Side-chain recognition between a nanobody and a putative pilin chaperone

The target is a putative pilin chaperone from Klebsiella.

Target sequence: MAAEKIAAEKALSWALAPTGNGLRVSNASARYITIDSITLNGQKHAAGMVAPFSSLEIAPKGVALRTLPAKFSFTTINDYGAVVNHNYPQ

Starting nanobody, numbered sequentially along the chain: EVQLQESGGGLVQAGGSLRLSCAASGSSLSGYAMGWYRQAPGKQREVVAVITPGGVAGYVDSVKGRFTISRDNAKNTVYLQMNSLKPEDTAVYYCNVLQPPGSTSPEWGKGTLVTVSS

Backbone model:
């Protein structure tokens, strides 16, 4: 449980989307990582599955992002189907 | 707008080594996960190595143990040390921000050709 949480946090990295519209999350691991949701300013936003060695852009509706938020939370779904909570920064 | 310039390719015999560099200009890439990709003739561009902003590296199985990705954020540069090169490593090598499928932004550089002879 704790090892899986640490592995996901280690593999994931977050930045503003280069397009300027949303966030980009990147996966440096050989495994799919399913991001169930992100929570920005108390608002929950759907995310998605991040393929191995790839990235995903997330465009939260109703949120204008000029910089990467200083803090936020997100959830992943582990190999057993359980929701795992994470905090950014990790 | 960021521009990516790959260098360090060349002709090398099997078992040899090369060090590739990827210099970025226009914008800092220090906050982004970066990838090295390669494209052999007639094939699609494929990722071979990834490095996070914090320095965590990942590799596809075919290069694991032979290739090492690193970065120098002060120089806005990413490197790929390639050891124990094989003919199947022959490709044009590119760097970029780690891309989702079908992404065109940032644009790709011209790449650097690596040719490994047997």
């Amino acid at each position: 449980m704790a090892a899986e949480k640490i592995a996901a946090e280690k593999a994931l990295s977050w930045a503003l989307a280069p397009t300027g519209n949303g966030l980009r999350v990147s996966n440096a691991s050989a495994r799919y990582i399913t991001i169930d949701s992100i929570t920005l300013n108390g608002q929950k936003h759907a995310a998605g599955m991040v393929a191995p060695f790839s990235s995903l852009e997330i465009a939260p509706k109703g949120v204008a992002l000029r910089t990467l938020p200083a803090k936020f939370s997100f959830t992943t779904i582990n190999d057993y189907g359980a929701v795992v909570n994470h905090n950014y920064p990790q | 707008e960021v521009q990516l310039q790959e260098s360090g390719g060349g002709l090398v015999q099997a078992g040899g080594s090369l060090r590739l560099s990827c210099a970025a200009s226009g914008s800092s890439l220090s906050g982004y996960a970066m990838g090295w990709y390669r494209q052999a003739p007639g094939k699609q561009r494929e990722v071979v190595a990834v490095i996070t902003p914090g320095g965590v590296a990942g590799y596809v199985d075919s290069v694991k143990g032979r290739f090492t990705i690193s970065r120098d954020n002060a120089k806005n540069t990413v490197y790929l040390q390639m050891n124990s090169l094989k003919p199947e490593d022959t490709a044009v090598y590119y760097c970029n921000v780690l891309q989702p499928p079908g992404s065109t932004s940032p644009e790709w550089g011209k790449g650097t050709l690596v040719t490994v002879s047997s």

All structures and binding effects described here come from computation, not measurement.

Under P100->W, in the binder's CDR3, predicted binding is far worse than for the starting design, which serves as the baseline. The proline rests against target R24 and S55, whereas the tryptophan variant has no reliable binding pose. The loop may need proline's rigidity, or lack room for so large a ring.

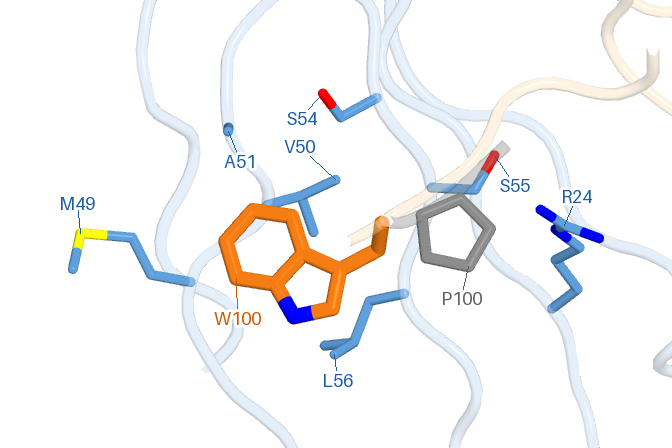
P100->W near target R24, S54 and S55, with the old side chain gray, the new one orange and target residues blue. Dashes in these pictures mark polar contacts in a single prediction; the description keeps to bonds found in a majority of the models.

Predicted affinity after G31->F, in CDR1, is sharply reduced. The glycine only grazes target W14 and A15, and with phenylalanine the binder cannot be placed with confidence. Such slight original contacts do not explain the loss.

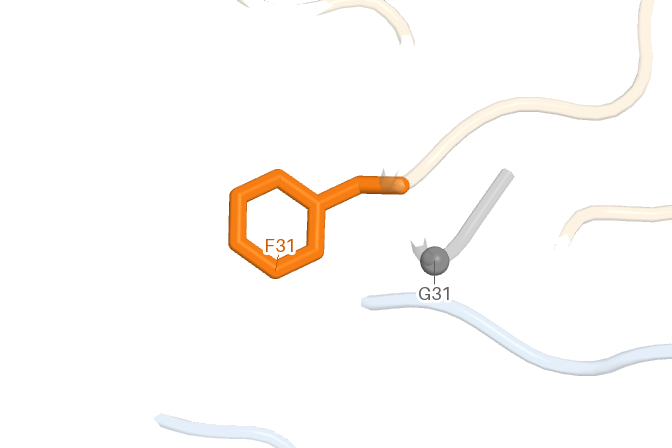
G31->F, with no target residue near enough to be drawn.

The computed affinity conferred by G58->H, in CDR2, trails that of the baseline by a wide margin. The glycine lies at the fringe of target A28 and F53, and the variant has no well-defined pose. A ring may be hard to accommodate where there was no side chain.

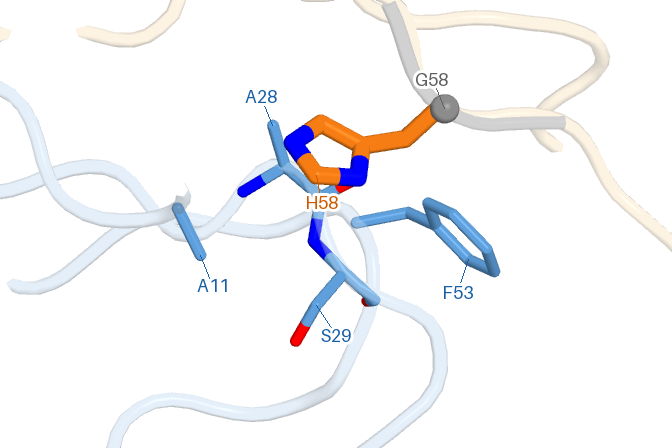
G58->H laid onto the baseline pose, near target A28, S29 and F53.

The next variant models V56->T, in CDR2, and it appears to impair binding severely. Valine leans on target K10, and threonine leaves the binding mode uncertain. Since the two are similar in shape, the likely cause is the exchange of a methyl for a hydroxyl, which is less suited to lysine's hydrocarbon stem.

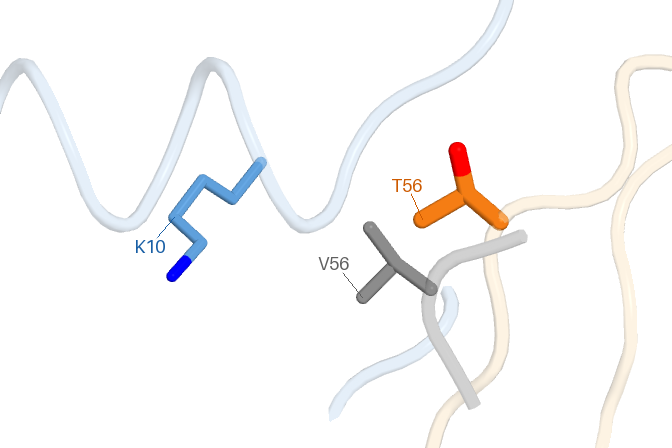
V56->T beside target K10.

Under S103->R, in CDR3, binding is expected to be much worse. The serine brushes target R24, and no dependable complex emerges with arginine. Repulsion between two positive side chains is a plausible reason.

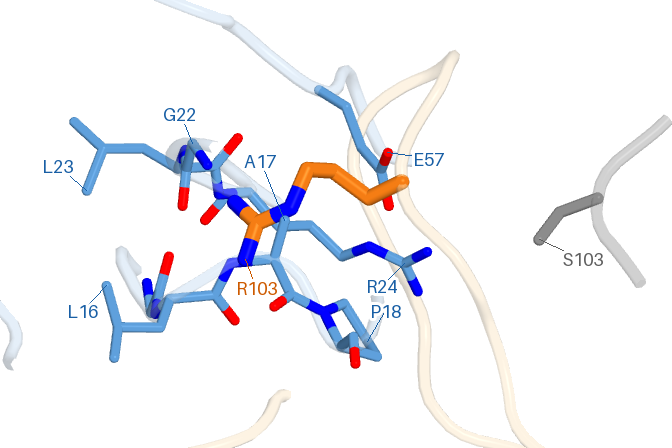
S103->R laid onto the baseline pose, near target P18, R24 and E57.

Modeled affinity after L98->S, also in CDR3, is greatly reduced. The leucine packs against target S26, F53 and S54 and makes backbone hydrogen bonds with target R24 and S55. The serine variant finds no convincing pose, which suggests that the backbone bonds need the support of a well-fitted nonpolar side chain. The starting design remains the baseline.

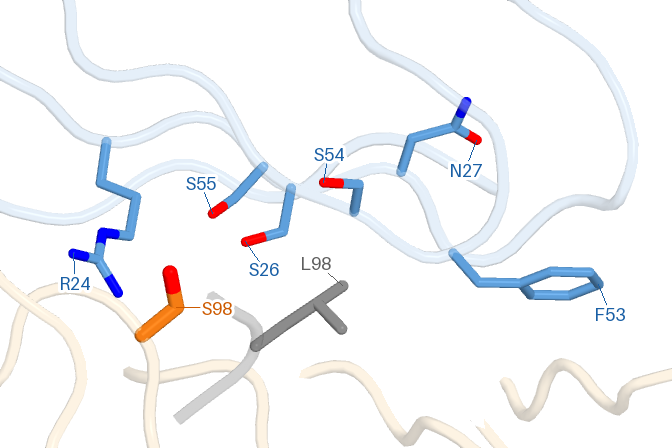
L98->S laid onto the baseline pose, among target R24, S26, F53, S54 and S55.

The predicted affinity conferred by V97->Y, in CDR3, far exceeds that of the baseline. Valine scarcely reaches target R24, but tyrosine lies against target P18, and binder Q99 gains a main-chain hydrogen bond with the backbone of target S55. Aromatic rings pair well with proline, and this contact may also steady the loop against the target strand. The variant becomes the baseline.

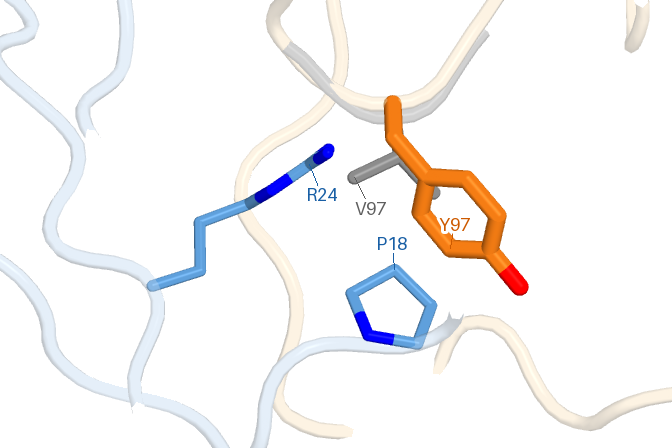
V97->Y with target P18 and R24.

What is modeled next is G31->R, and it appears to leave binding essentially unaffected. Like glycine, arginine only skims target W14 and A15, so its length and charge seem to find no partner. Its tolerance shows that bulk alone cannot explain the phenylalanine result, although the baselines differ. Glycine is kept.

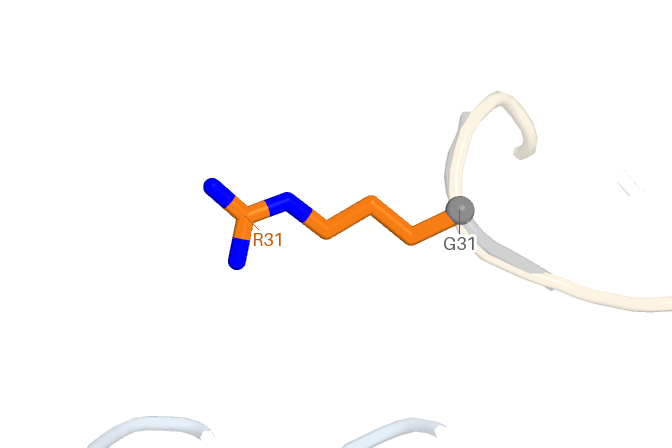
G31->R, with no target residue within drawing range.

Under P53->D, in CDR2, predicted binding is about the same. Proline sits against target S13, while aspartate makes no lasting contact. Binder T52 takes up packing on target S13, and binder Y97 loses its hold on target P18. These shifts may offset one another, and they caution against crediting the tyrosine's benefit wholly to its ring contact. The mutation is not carried forward.

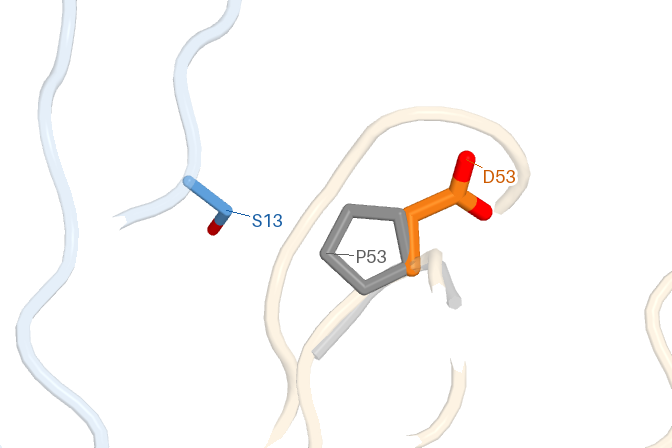
P53->D beside target S13.

Computed affinity after V50->Q, in CDR2, falls steeply. Valine nestles against target A28 and F53, and glutamine yields no trustworthy pose. A polar amide probably pays to shed its water here without finding hydrogen-bond partners in these nonpolar side chains.

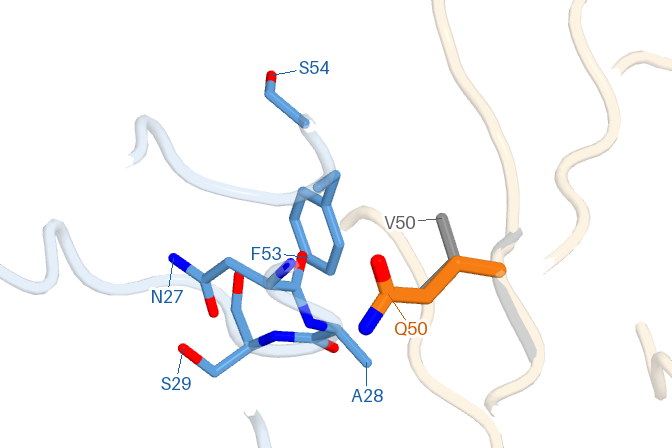
V50->Q laid onto the baseline pose, near target N27, A28 and F53.

The affinity expected from V50->W also trails far behind that of the baseline. Valine's fit against target A28 and F53 again gives way to an ill-defined complex. Tryptophan is hydrophobic but, like glutamine, larger than valine, so the site seems to select for compactness. Valine stays.

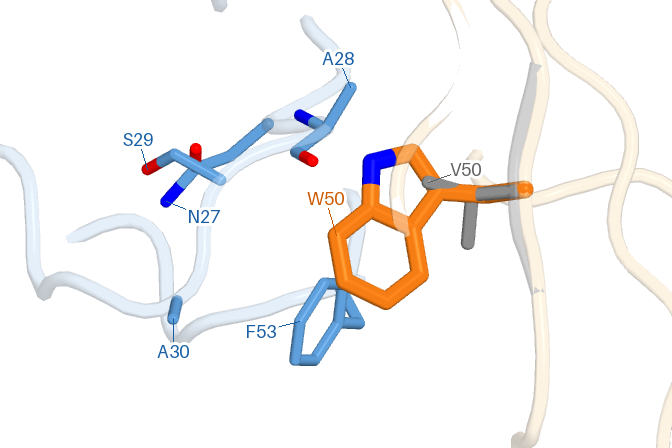
V50->W laid onto the baseline pose, near target A28, S29 and F53.

When G58->F is modeled, it appears to weaken binding greatly. Glycine makes only glancing contact with target A28 and F53, whereas phenylalanine presses on target A28 and S29. However, binder V60 loses its packing on target F53, and the backbone bond between binder Q99 and target S55 disappears. Together with the histidine result, this suggests that a ring here displaces the binder, gaining local contact at the expense of the wider interface.

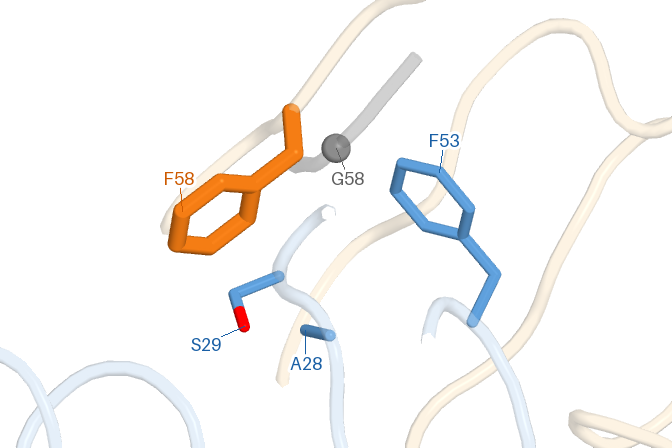
G58->F with target A28, S29 and F53.

Under A33->L, in CDR1, computed binding is far worse. Alanine lightly touches target S13 and S26, and the leucine variant cannot be positioned reliably. A light contact need not imply spare room, and leucine may overfill the gap. The baseline still carries only V97->Y.

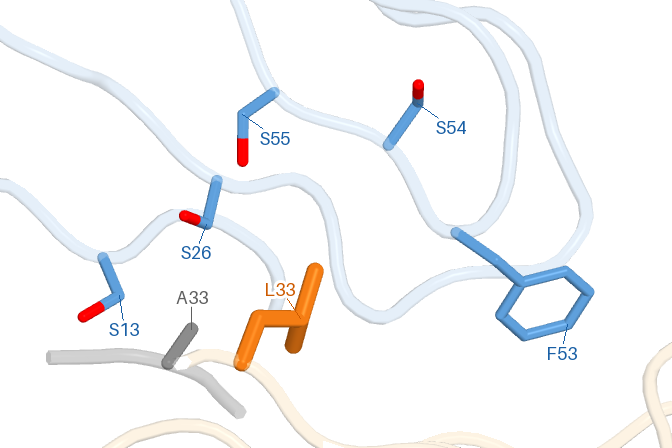
A33->L near target S13, S26 and F53.

Predicted affinity after T52->L, in CDR2, is improved. Threonine hovers at the edge of target K10, A11 and A28, while leucine settles against target A11, S13 and A28. The longer, nonpolar side chain probably fills a space lined by these small residues. This mutation joins V97->Y in the baseline.

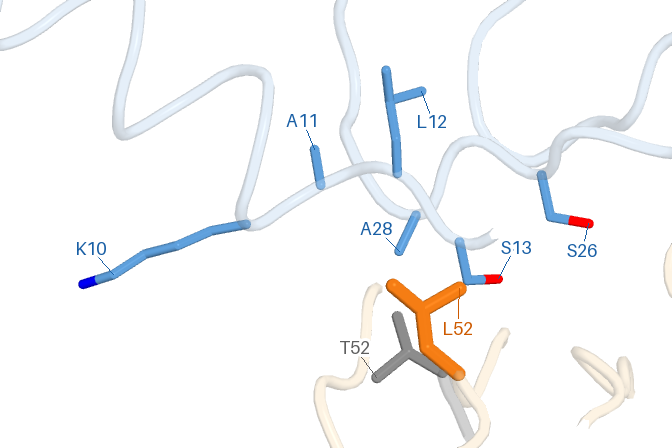
T52->L among target K10, A11, S13 and A28.

The modeled affinity conferred by L98->F falls far short of the new baseline's. Leucine's packing on target S26, F53 and S54 and its backbone bonds give way to an uncertain pose. With both a small polar residue and a larger aromatic one disfavored, this site appears to depend on leucine's shape as well as its hydrophobicity.

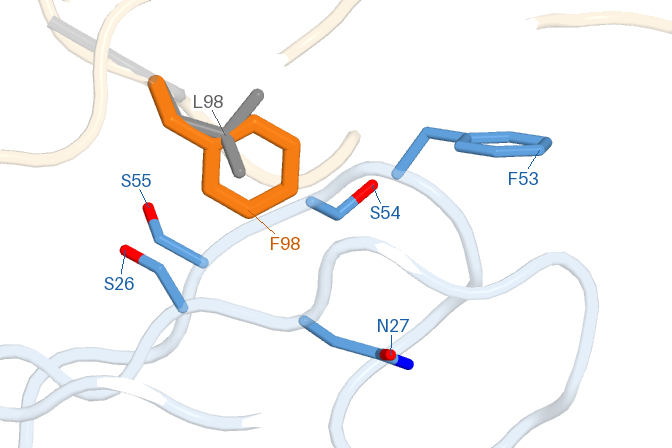
L98->F laid onto the baseline pose, near target S26, F53, S54 and S55.

The mutation modeled here is G31->S, and it appears to make little difference to binding. Glycine's faint contact with target W14 and A15 becomes a faint contact with A15 alone. As with arginine, no substantial interaction forms, and the baseline is retained.

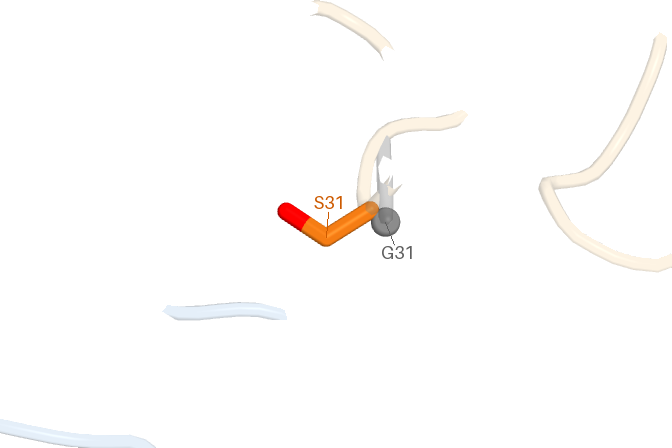
G31->S, with no target residue close enough to show.

The best design overall carries T52->L and V97->Y. It has a confidently modeled interface and is predicted to bind far better than the starting nanobody.

Final sequence: EVQLQESGGGLVQAGGSLRLSCAASGSSLSGYAMGWYRQAPGKQREVVAVILPGGVAGYVDSVKGRFTISRDNAKNTVYLQMNSLKPEDTAVYYCNYLQPPGSTSPEWGKGTLVTVSS

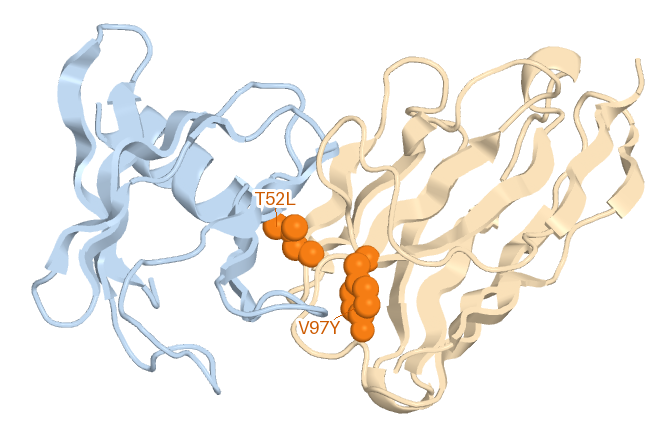
The whole final complex, with the target pale blue, the binder pale orange and the side chains from T52->L and V97->Y as orange spheres.

The predictions favor a binder that surrounds target F53 with closely fitted aliphatic side chains, supplied here by V47, V50, V60 and L98. Binder position 50 is best served by compact valine and position 98 by leucine. A further leucine at binder position 52 covers target A11, S13 and A28, and binder P53 adds a replaceable contact with target S13. Around target P18 the predictions favor tyrosines, binder Y97 and Y32, the latter also touching target A15 and hydrogen-bonding to the backbone of target L16. CDR3 is secured by backbone hydrogen bonds from binder L98 to target R24 and S55 and from binder Q99 to target S55, while binder P101 rests on target S54.

The predictions also favor keeping binder V56 and P100, although neither is among the main contacts of the final complex. They argue against leucine at binder position 33, rings at 58, polar or aromatic replacements at 50 and 98, and arginine at 103, near target R24. Binder position 31 accepts arginine or serine without benefit, while phenylalanine there fares badly in the starting design. Added bulk seems to help only where it reaches a free patch of the target and leaves the surrounding interface in place.